The target was [ribosomal protein bS18]-alanine N-acetyltransferase from Cetobacterium.

Target sequence: MQVERLKELDVLVIEELAELEKEIFHESYYSIDTLKDMVKSKEYKIFIIKQEVIQGYLILHDSYDVFEIMKIAVREEFRKRGIAGKLIQTYFTLEEKNLLLEVRESNIIAQKFYKKLKFEVIGKRKNYYPNGETAILMLLEIN

Starting binder sequence: MRRREILRLRYRGITPAAIDYQAWKKYRDYNGNVDIEIIRLREVRKLSPDHILYDYLLIARIRDP

Predicted starting complex, target first:
């Protein structure tokens, strides 16, 4: 099971990712055109784990001196197998920028998951989400 | 009160998280002797209902030593 970076020539894989995005994120999925633009852009990196199907993926945005996690997701039937951790761990082998994310204050499950991956809370932003919910800012430092 | 601009960063992104991180680092690096201003300039593109790409401007100014 290997992590691979998605490339523009991987058209069928990009289509599969678009379907998975819609399945997982429902109202807040990235369209296939958005995903295609991301793959072409130097500002984004998309990593996947795939055997027969995409099991999980990580979408990063190069945000100056950090990478921001835009999405990290695992297909439901493959959860609790360390796939998200492996996606993050592969990023560390590249020794790139620190990782930053924002998560809803109410999403305790995701916060506990990120803490297990050694993310630490560095701040909060009130009224961040459209419904007025607070975002928790979390950072994973490399080295 | 005299302030010298030490950073003017334009950032294009979905969330201000990277800008918040830059502000936090400058605040720490200058032992709180810095004023941070973050301005949302414009909407660039709607990636999804929850993710809108914006241009932001961060301005950091130090207090005169």
């Amino acid at each position: 099971m290997q992590v691979e970076r998605l490339k523009e020539l991987d058209v069928l894989v990009i289509e599969e990712l678009a379907e998975l995005e819609k399945e997982i994120f429902h109202e807040s999925y990235y369209s296939i055109d958005t995903l295609k633009d991301m793959v072409k852009s130097k500002e984004y990196k998309i990593f996947i784990i795939k055997q027969e199907v995409i099991q999980g993926y990580l979408i990063l945005h190069d945000s100056y001196d950090v990478f921001e996690i835009m999405k990290i997701a695992v297909r439901e039937e493959f959860r609790k197998r360390g796939i998200a951790g492996k996606l993050i761990q592969t990023y560390f082998t590249l020794e790139e920028k620190n990782l930053l994310l924002e998560v809803r204050e109410s999403n305790i499950i995701a916060q506990k998951f990120y803490k297990k991956l050694k993310f630490e809370v560095i701040g909060k932003r009130k009224n961040y989400y459209p419904n007025g919910e607070t975002a928790i800012l979390m950072l994973l430092e490399i080295n | 009160m005299r302030r010298r601009e030490i950073l003017r960063l334009r950032y294009r992104g979905i969330t201000p998280a990277a800008i918040d991180y830059q502000a936090w680092k400058k605040y720490r690096d200058y032992n709180g002797n810095v004023d941070i201003e973050i301005i949302r300039l414009r909407e660039v593109r709607k990636l999804s209902p929850d993710h809108i790409l914006y241009d932001y401007l961060l301005i950091a100014r130090i207090r005169d030593p």

Every structure and every effect on binding described here came from computational prediction, not laboratory measurement.

## Candidate 1

We began with D20K/Y21V/D50M. In the binder's helix, D20 formed a salt bridge with target R125, while Y21 lay against target V66 and L139 and hydrogen-bonded to N98. Binder D50, in a loop, touched target S28. The predicted change in binding was a decrease, so the starting design stayed. No reliable pose emerged. Lysine facing arginine and a shortened Y21 were both plausible causes.

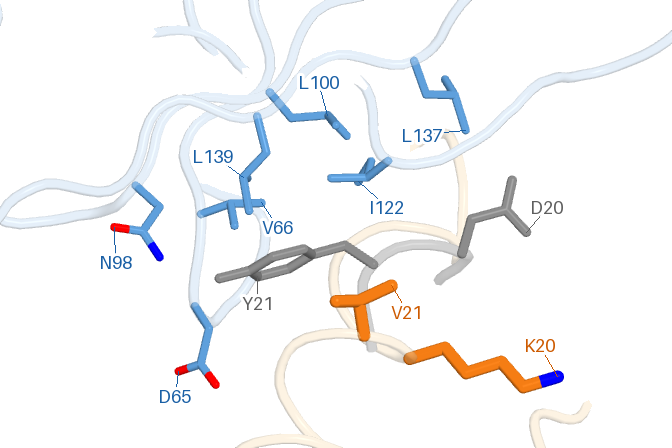
Binder replacements Y21V and D20K near target V66, N98, L137 and L139, with old side chains gray, new ones orange and target residues blue. Each close-up shows one of several predicted models, with close polar atoms joined by dashes; only those that persist from model to model count as bonds in the text.

## Candidate 2

K25N/R45Y replaced two positively charged binder residues: helical K25, paired with target D65, and R45 in the second strand, paired with target D37. Given these replacements, the binder was expected to bind far worse. Its position became uncertain, perhaps because neutral side chains could sustain neither salt bridge.

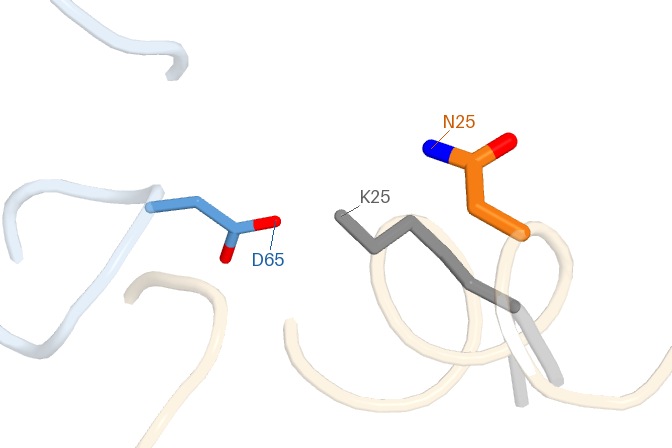
K25N beside target D65, with the variant laid onto the earlier design's pose.

## Candidate 3

T15S removed a methyl group just before the binder's helix, where T15 hydrogen-bonded to target E68 and touched E102 and Y128. The change left predicted affinity about the same and was not kept. Serine hydrogen-bonded to target E102 instead, suggesting that either small hydroxyl side chain suited this acidic patch.

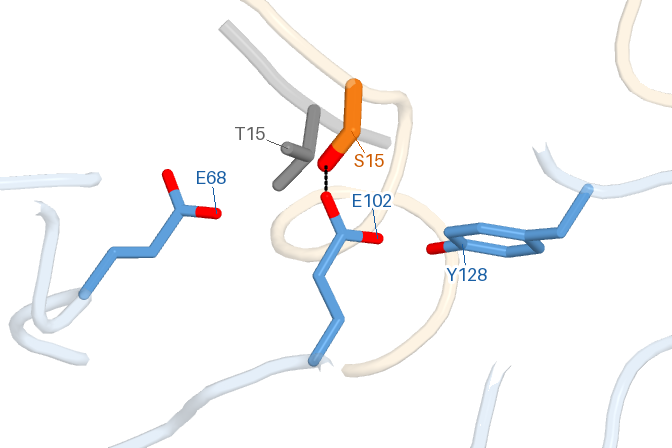
T15S with target E68, E102 and Y128.

## Candidate 4

L9I/I38V altered the binder's first two strands, where L9 rested on target Y64 and I38 only grazed target R125. The computed change in binding was negligible, and the starting design remained. Isoleucine still met target Y64, while valine had no lasting contact. Binder Y11 lost its hydrogen bonds to target S63 and E68, hinting that these were dispensable.

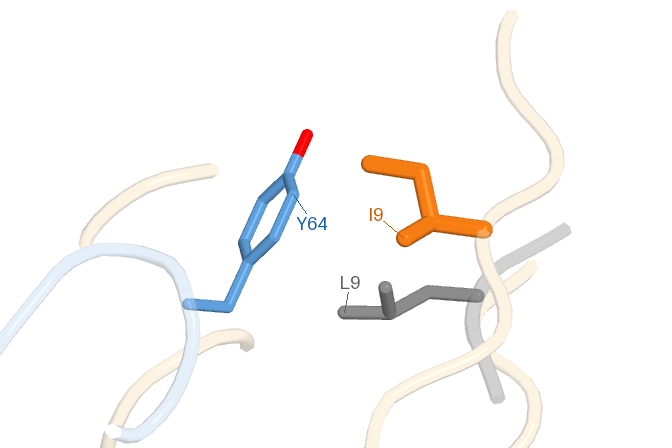
L9I beside target Y64.

## Candidate 5

D50N removed the charge from the binder loop residue touching target S28. With it, the binder was expected to bind about as before, so it was set aside. Asparagine leaned on target P130 instead. The loop apparently did not need a negative charge in this design.

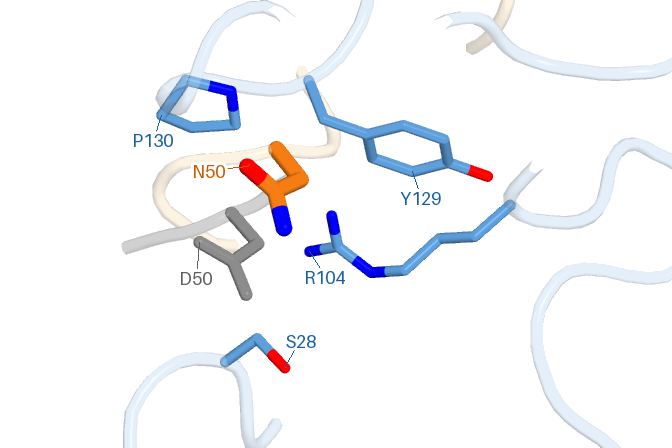
D50N with target S28, R104, Y129 and P130.

## Candidate 6

Y11P put proline in the binder's first strand, where tyrosine had hydrogen-bonded to target S63 and E68. The change greatly increased predicted affinity, making this the best design so far. Proline itself only brushed target Y64, but binder R10 gained a backbone hydrogen bond to that residue, and binder R12 a salt bridge with target E43. The benefit probably came from repositioning the strand.

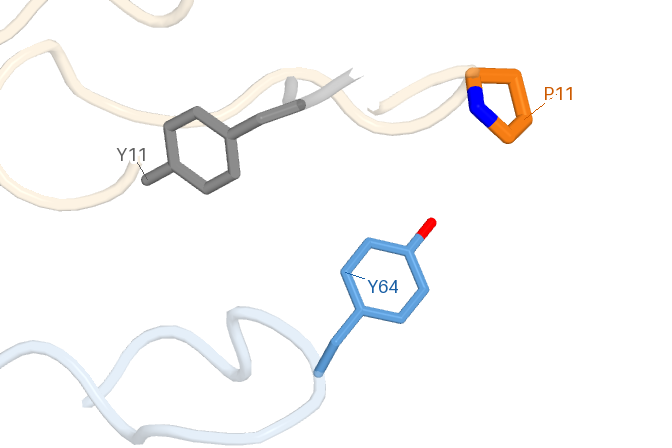
Y11P near target Y64, with the old binder laid onto the new pose.

## Candidate 7

On that proline-bearing design, R45M replaced the binder arginine paired with target D37. The predicted change in binding was a large decrease, and no dependable pose was found. Methionine is long but uncharged, so this lone replacement suggested that the positive charge mattered, in line with candidate 2.

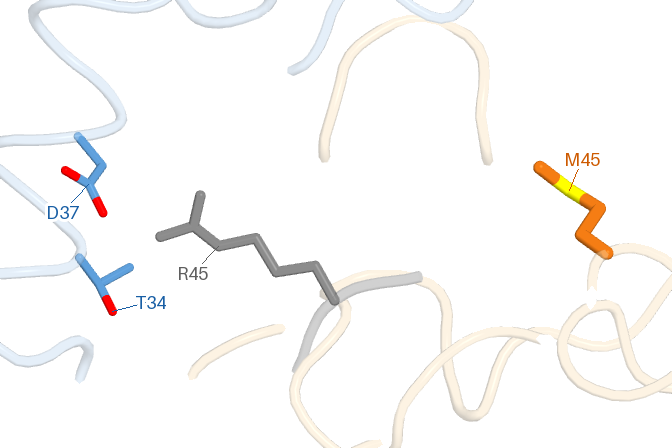
R45M near target T34 and D37, with the variant laid onto the earlier design's pose.

## Candidate 8

I14D/L47Y changed two hydrophobic strand residues of the binder. I14 lightly touched target S63, and L47 nestled against target Y30, M38 and Y44. So altered, the binder was expected to bind much worse, and it could not be placed reliably. Tyrosine may have crowded the hydrophobic patch, or aspartate may have been unwelcome near the target's acidic residues.

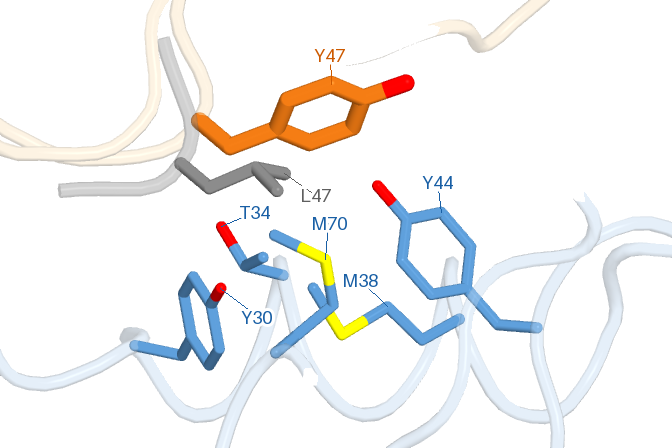
L47Y with target Y30, T34, M38 and Y44.

## Candidate 9

P11R/K25F/L47E replaced the binder's proline near target Y64, its lysine paired with target D65, and its leucine against target Y30, M38 and Y44. Together they sharply decreased predicted affinity, leaving the pose uncertain. Losing a salt bridge or pushing a charge into a hydrophobic patch could each have been responsible.

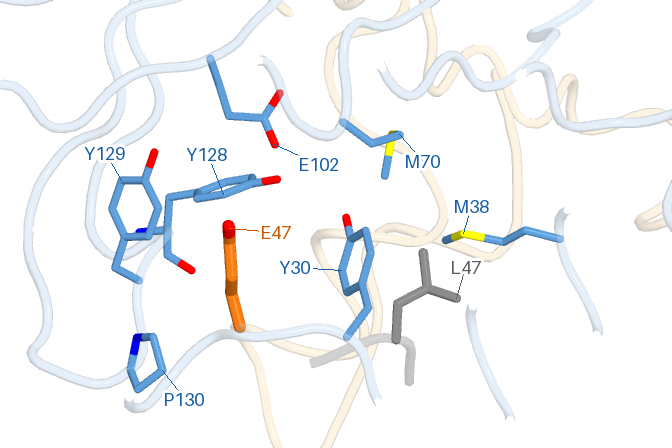
L47E near target Y30, M38 and M70, with the variant laid onto the earlier design's pose.

## Candidate 10

Next came A17Q/R28P/D50W. In the binder's helix, A17 sat against target E102 and L137, and R28 paired with target E141. Binder D50 now formed a salt bridge with target R104. The computed change in binding was a steep decrease, with no trustworthy pose. Extra bulk, lost charge pairs and a helix-disrupting proline were all possible explanations.

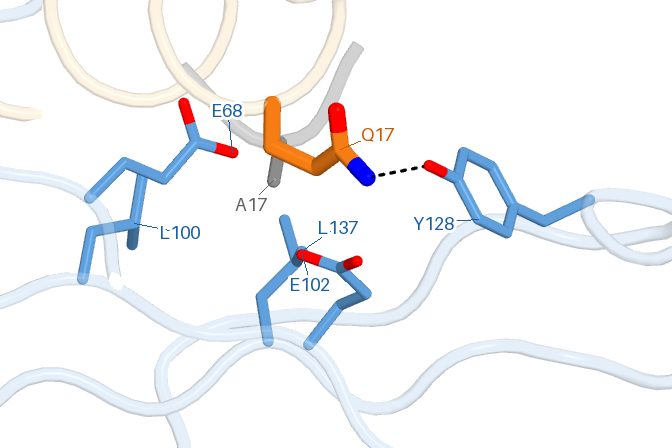
A17Q with target L100, E102, Y128 and L137.

## Candidate 11

Y21R replaced the binder's helical tyrosine, which covered target V66, L100 and L139 and hydrogen-bonded to N98. With arginine there, the binder was expected to bind far worse. No convincing pose remained. A flexible, charged side chain was probably a poor substitute for an aromatic ring on this hydrophobic surface.

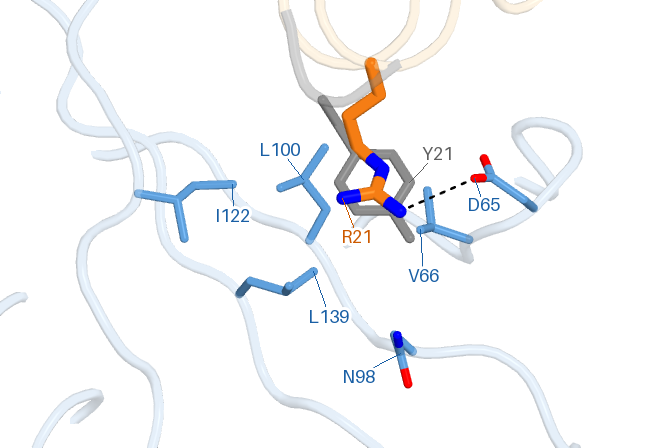
Y21R with target V66, N98, L100 and L139.

## Candidate 12

L9G/S48T changed binder L9, by now without a lasting target contact, and S48, which touched target S28 and Y30 from the second strand. The pair increased predicted affinity and joined Y11P in the best design so far. Glycine grazed target Y64, and threonine kept the contact with Y30. Binder H51 gained a hydrogen bond to target Y44, while binder D50 lost its salt bridge. The interface had shifted, but neither replacement could be credited alone.

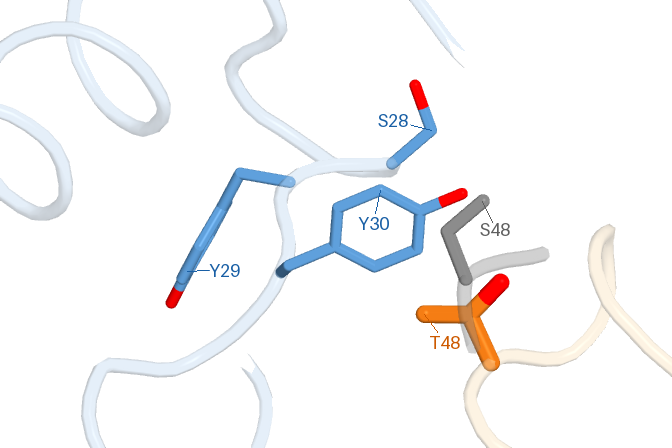
S48T with target S28, Y29 and Y30.

## Candidate 13

D20G removed the binder's helical aspartate, which paired with target R125 and touched L137. The predicted change in binding was a decrease. Glycine scarcely reached target L137 and could form no salt bridge. That loss was a likely cause, consistent with candidate 1, although glycine may also have loosened the helix.

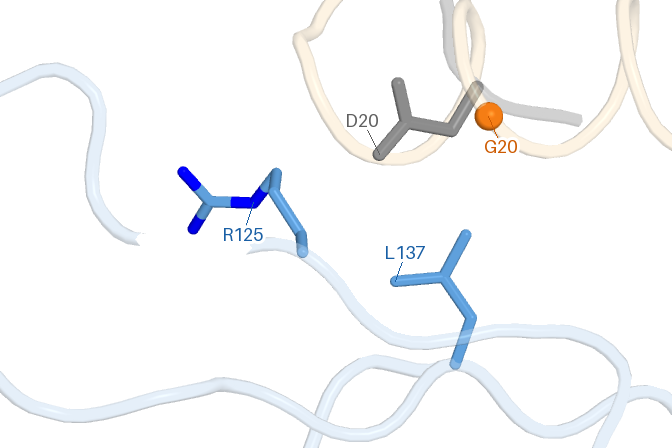
D20G with target R125 and L137.

## Candidate 14

A17V/Y56W enlarged binder A17, which touched target L137, and Y56, which grazed target Y64 from the third strand. Given both, the binder was expected to bind worse. Tryptophan made no lasting contact, while valine touched target L100, E102, Y128 and L137. However, binder P16 and Y21 lost their hydrogen bonds to target R125 and N98, respectively, so the added bulk may have nudged the helix aside.

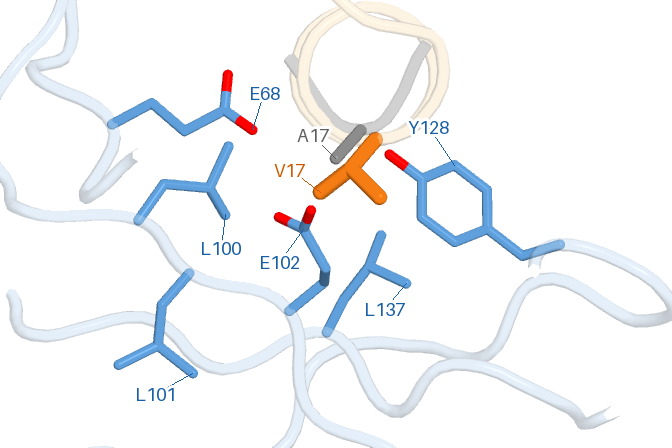
A17V with target L100, E102, Y128 and L137.

## Candidate 15

I14Q/W24L/L53K replaced three hydrophobic binder residues. I14 lay on target S63 and Y64, helical W24 on target I122 and L139, and L53, in the third strand, on target H61. The change greatly decreased predicted affinity, and the binder had no clear placement. Smaller or more polar side chains probably covered these surfaces less well.

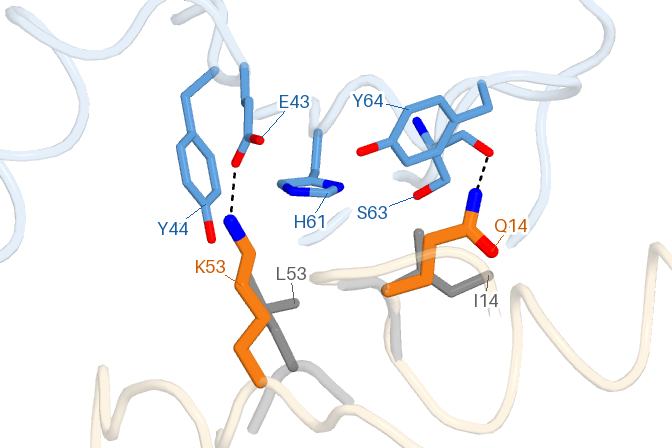
I14Q and L53K with target H61, S63 and Y64.

## Candidate 16

Q22H/H51I/L53N altered the binder's helix and third strand. Q22 hydrogen-bonded to target D65, H51 hydrogen-bonded to target Y30 and Y44 and touched M70, and L53 rested on target H61. The computed change in binding was a large decrease, without a reliable pose. Isoleucine could not reproduce histidine's hydrogen bonds, though the other replacements may have contributed.

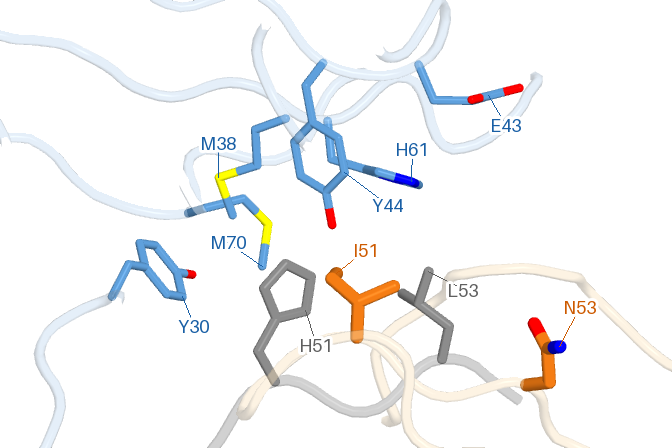
H51I and L53N with target Y30, Y44, H61 and M70.

## Candidate 17

A17V/L53M changed the binder alanine against target L137 and the leucine against target H61. With this pair, the binder was expected to bind worse. Methionine barely reached target H61. Valine made the same broad contacts as in candidate 14, and binder P16 again lost its backbone hydrogen bond to target R125. The repetition pointed toward crowding by valine, although it was never tested alone.

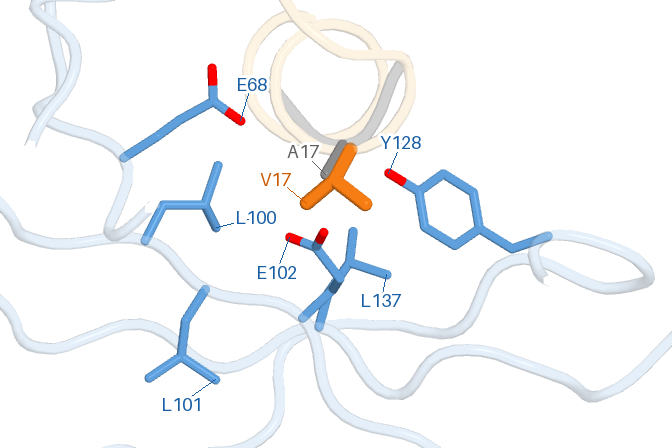
A17V among target E68, L100, E102, Y128 and L137.

## Candidate 18

P11Y/K26Y/T48S restored two original binder residues and added a tyrosine to the helix. Neither P11 nor K26 had a lasting target contact, while T48 touched target Y30. The change increased predicted affinity and was kept. Binder Y11 lay on target Y64, S48 touched target S28 and Y30, and Y26 made no lasting contact. The backbone hydrogen bond to target Y64 passed from binder R10 to R12, and binder R45 regained its salt bridge with target D37. Proline was evidently not essential in this setting, but no single replacement could be credited.

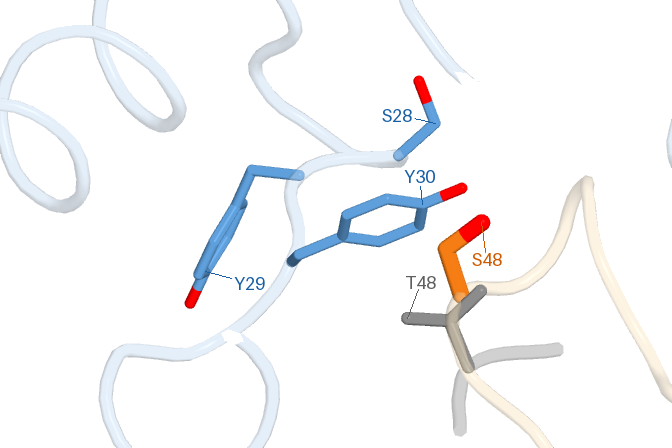
T48S with target S28, Y29 and Y30.

## What the predictions favored

Candidate 18 was the best design overall, with a confidently modelled interface and far better predicted binding than the start.

Final binder sequence: MRRREILRGRYRGITPAAIDYQAWKYYRDYNGNVDIEIIRLREVRKLSPDHILYDYLLIARIRDP

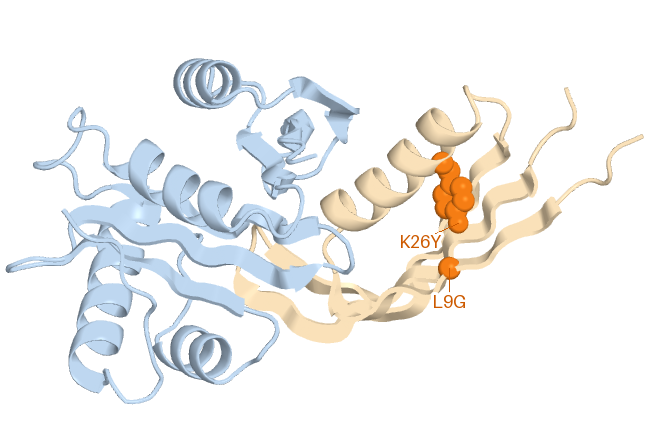
The final complex, with the target pale blue, the binder pale orange and side chains that differ from the start as orange spheres.

Only L9G/K26Y separated it from the starting design. Neither residue had a lasting target contact, so the contacts did not explain the gain, and the effect may have been indirect.

Along the binder's helix, the predictions favored an aromatic Y21 over target V66, L100 and L139, an acidic D20 facing target R125, and probably a small A17. In the second strand, they favored a positive R45 facing target D37.

Other preferences were less certain because they came from combined replacements. These were hydrophobic binder residues I14 near target Y64, W24 on target I122 and L139, and L47 on target Y30 and M38. They also included a hydrogen-bonding H51 at target Y30, and positive K25 and R28 opposite target D65 and E141. Serine or threonine served at binder positions 15 and 48, and the first strand tolerated glycine at 9 and proline or tyrosine at 11.

The predictions argued against removing the charges at binder positions 20 and 45, placing charges on the target's hydrophobic patches, and enlarging position 17 merely to gain contacts.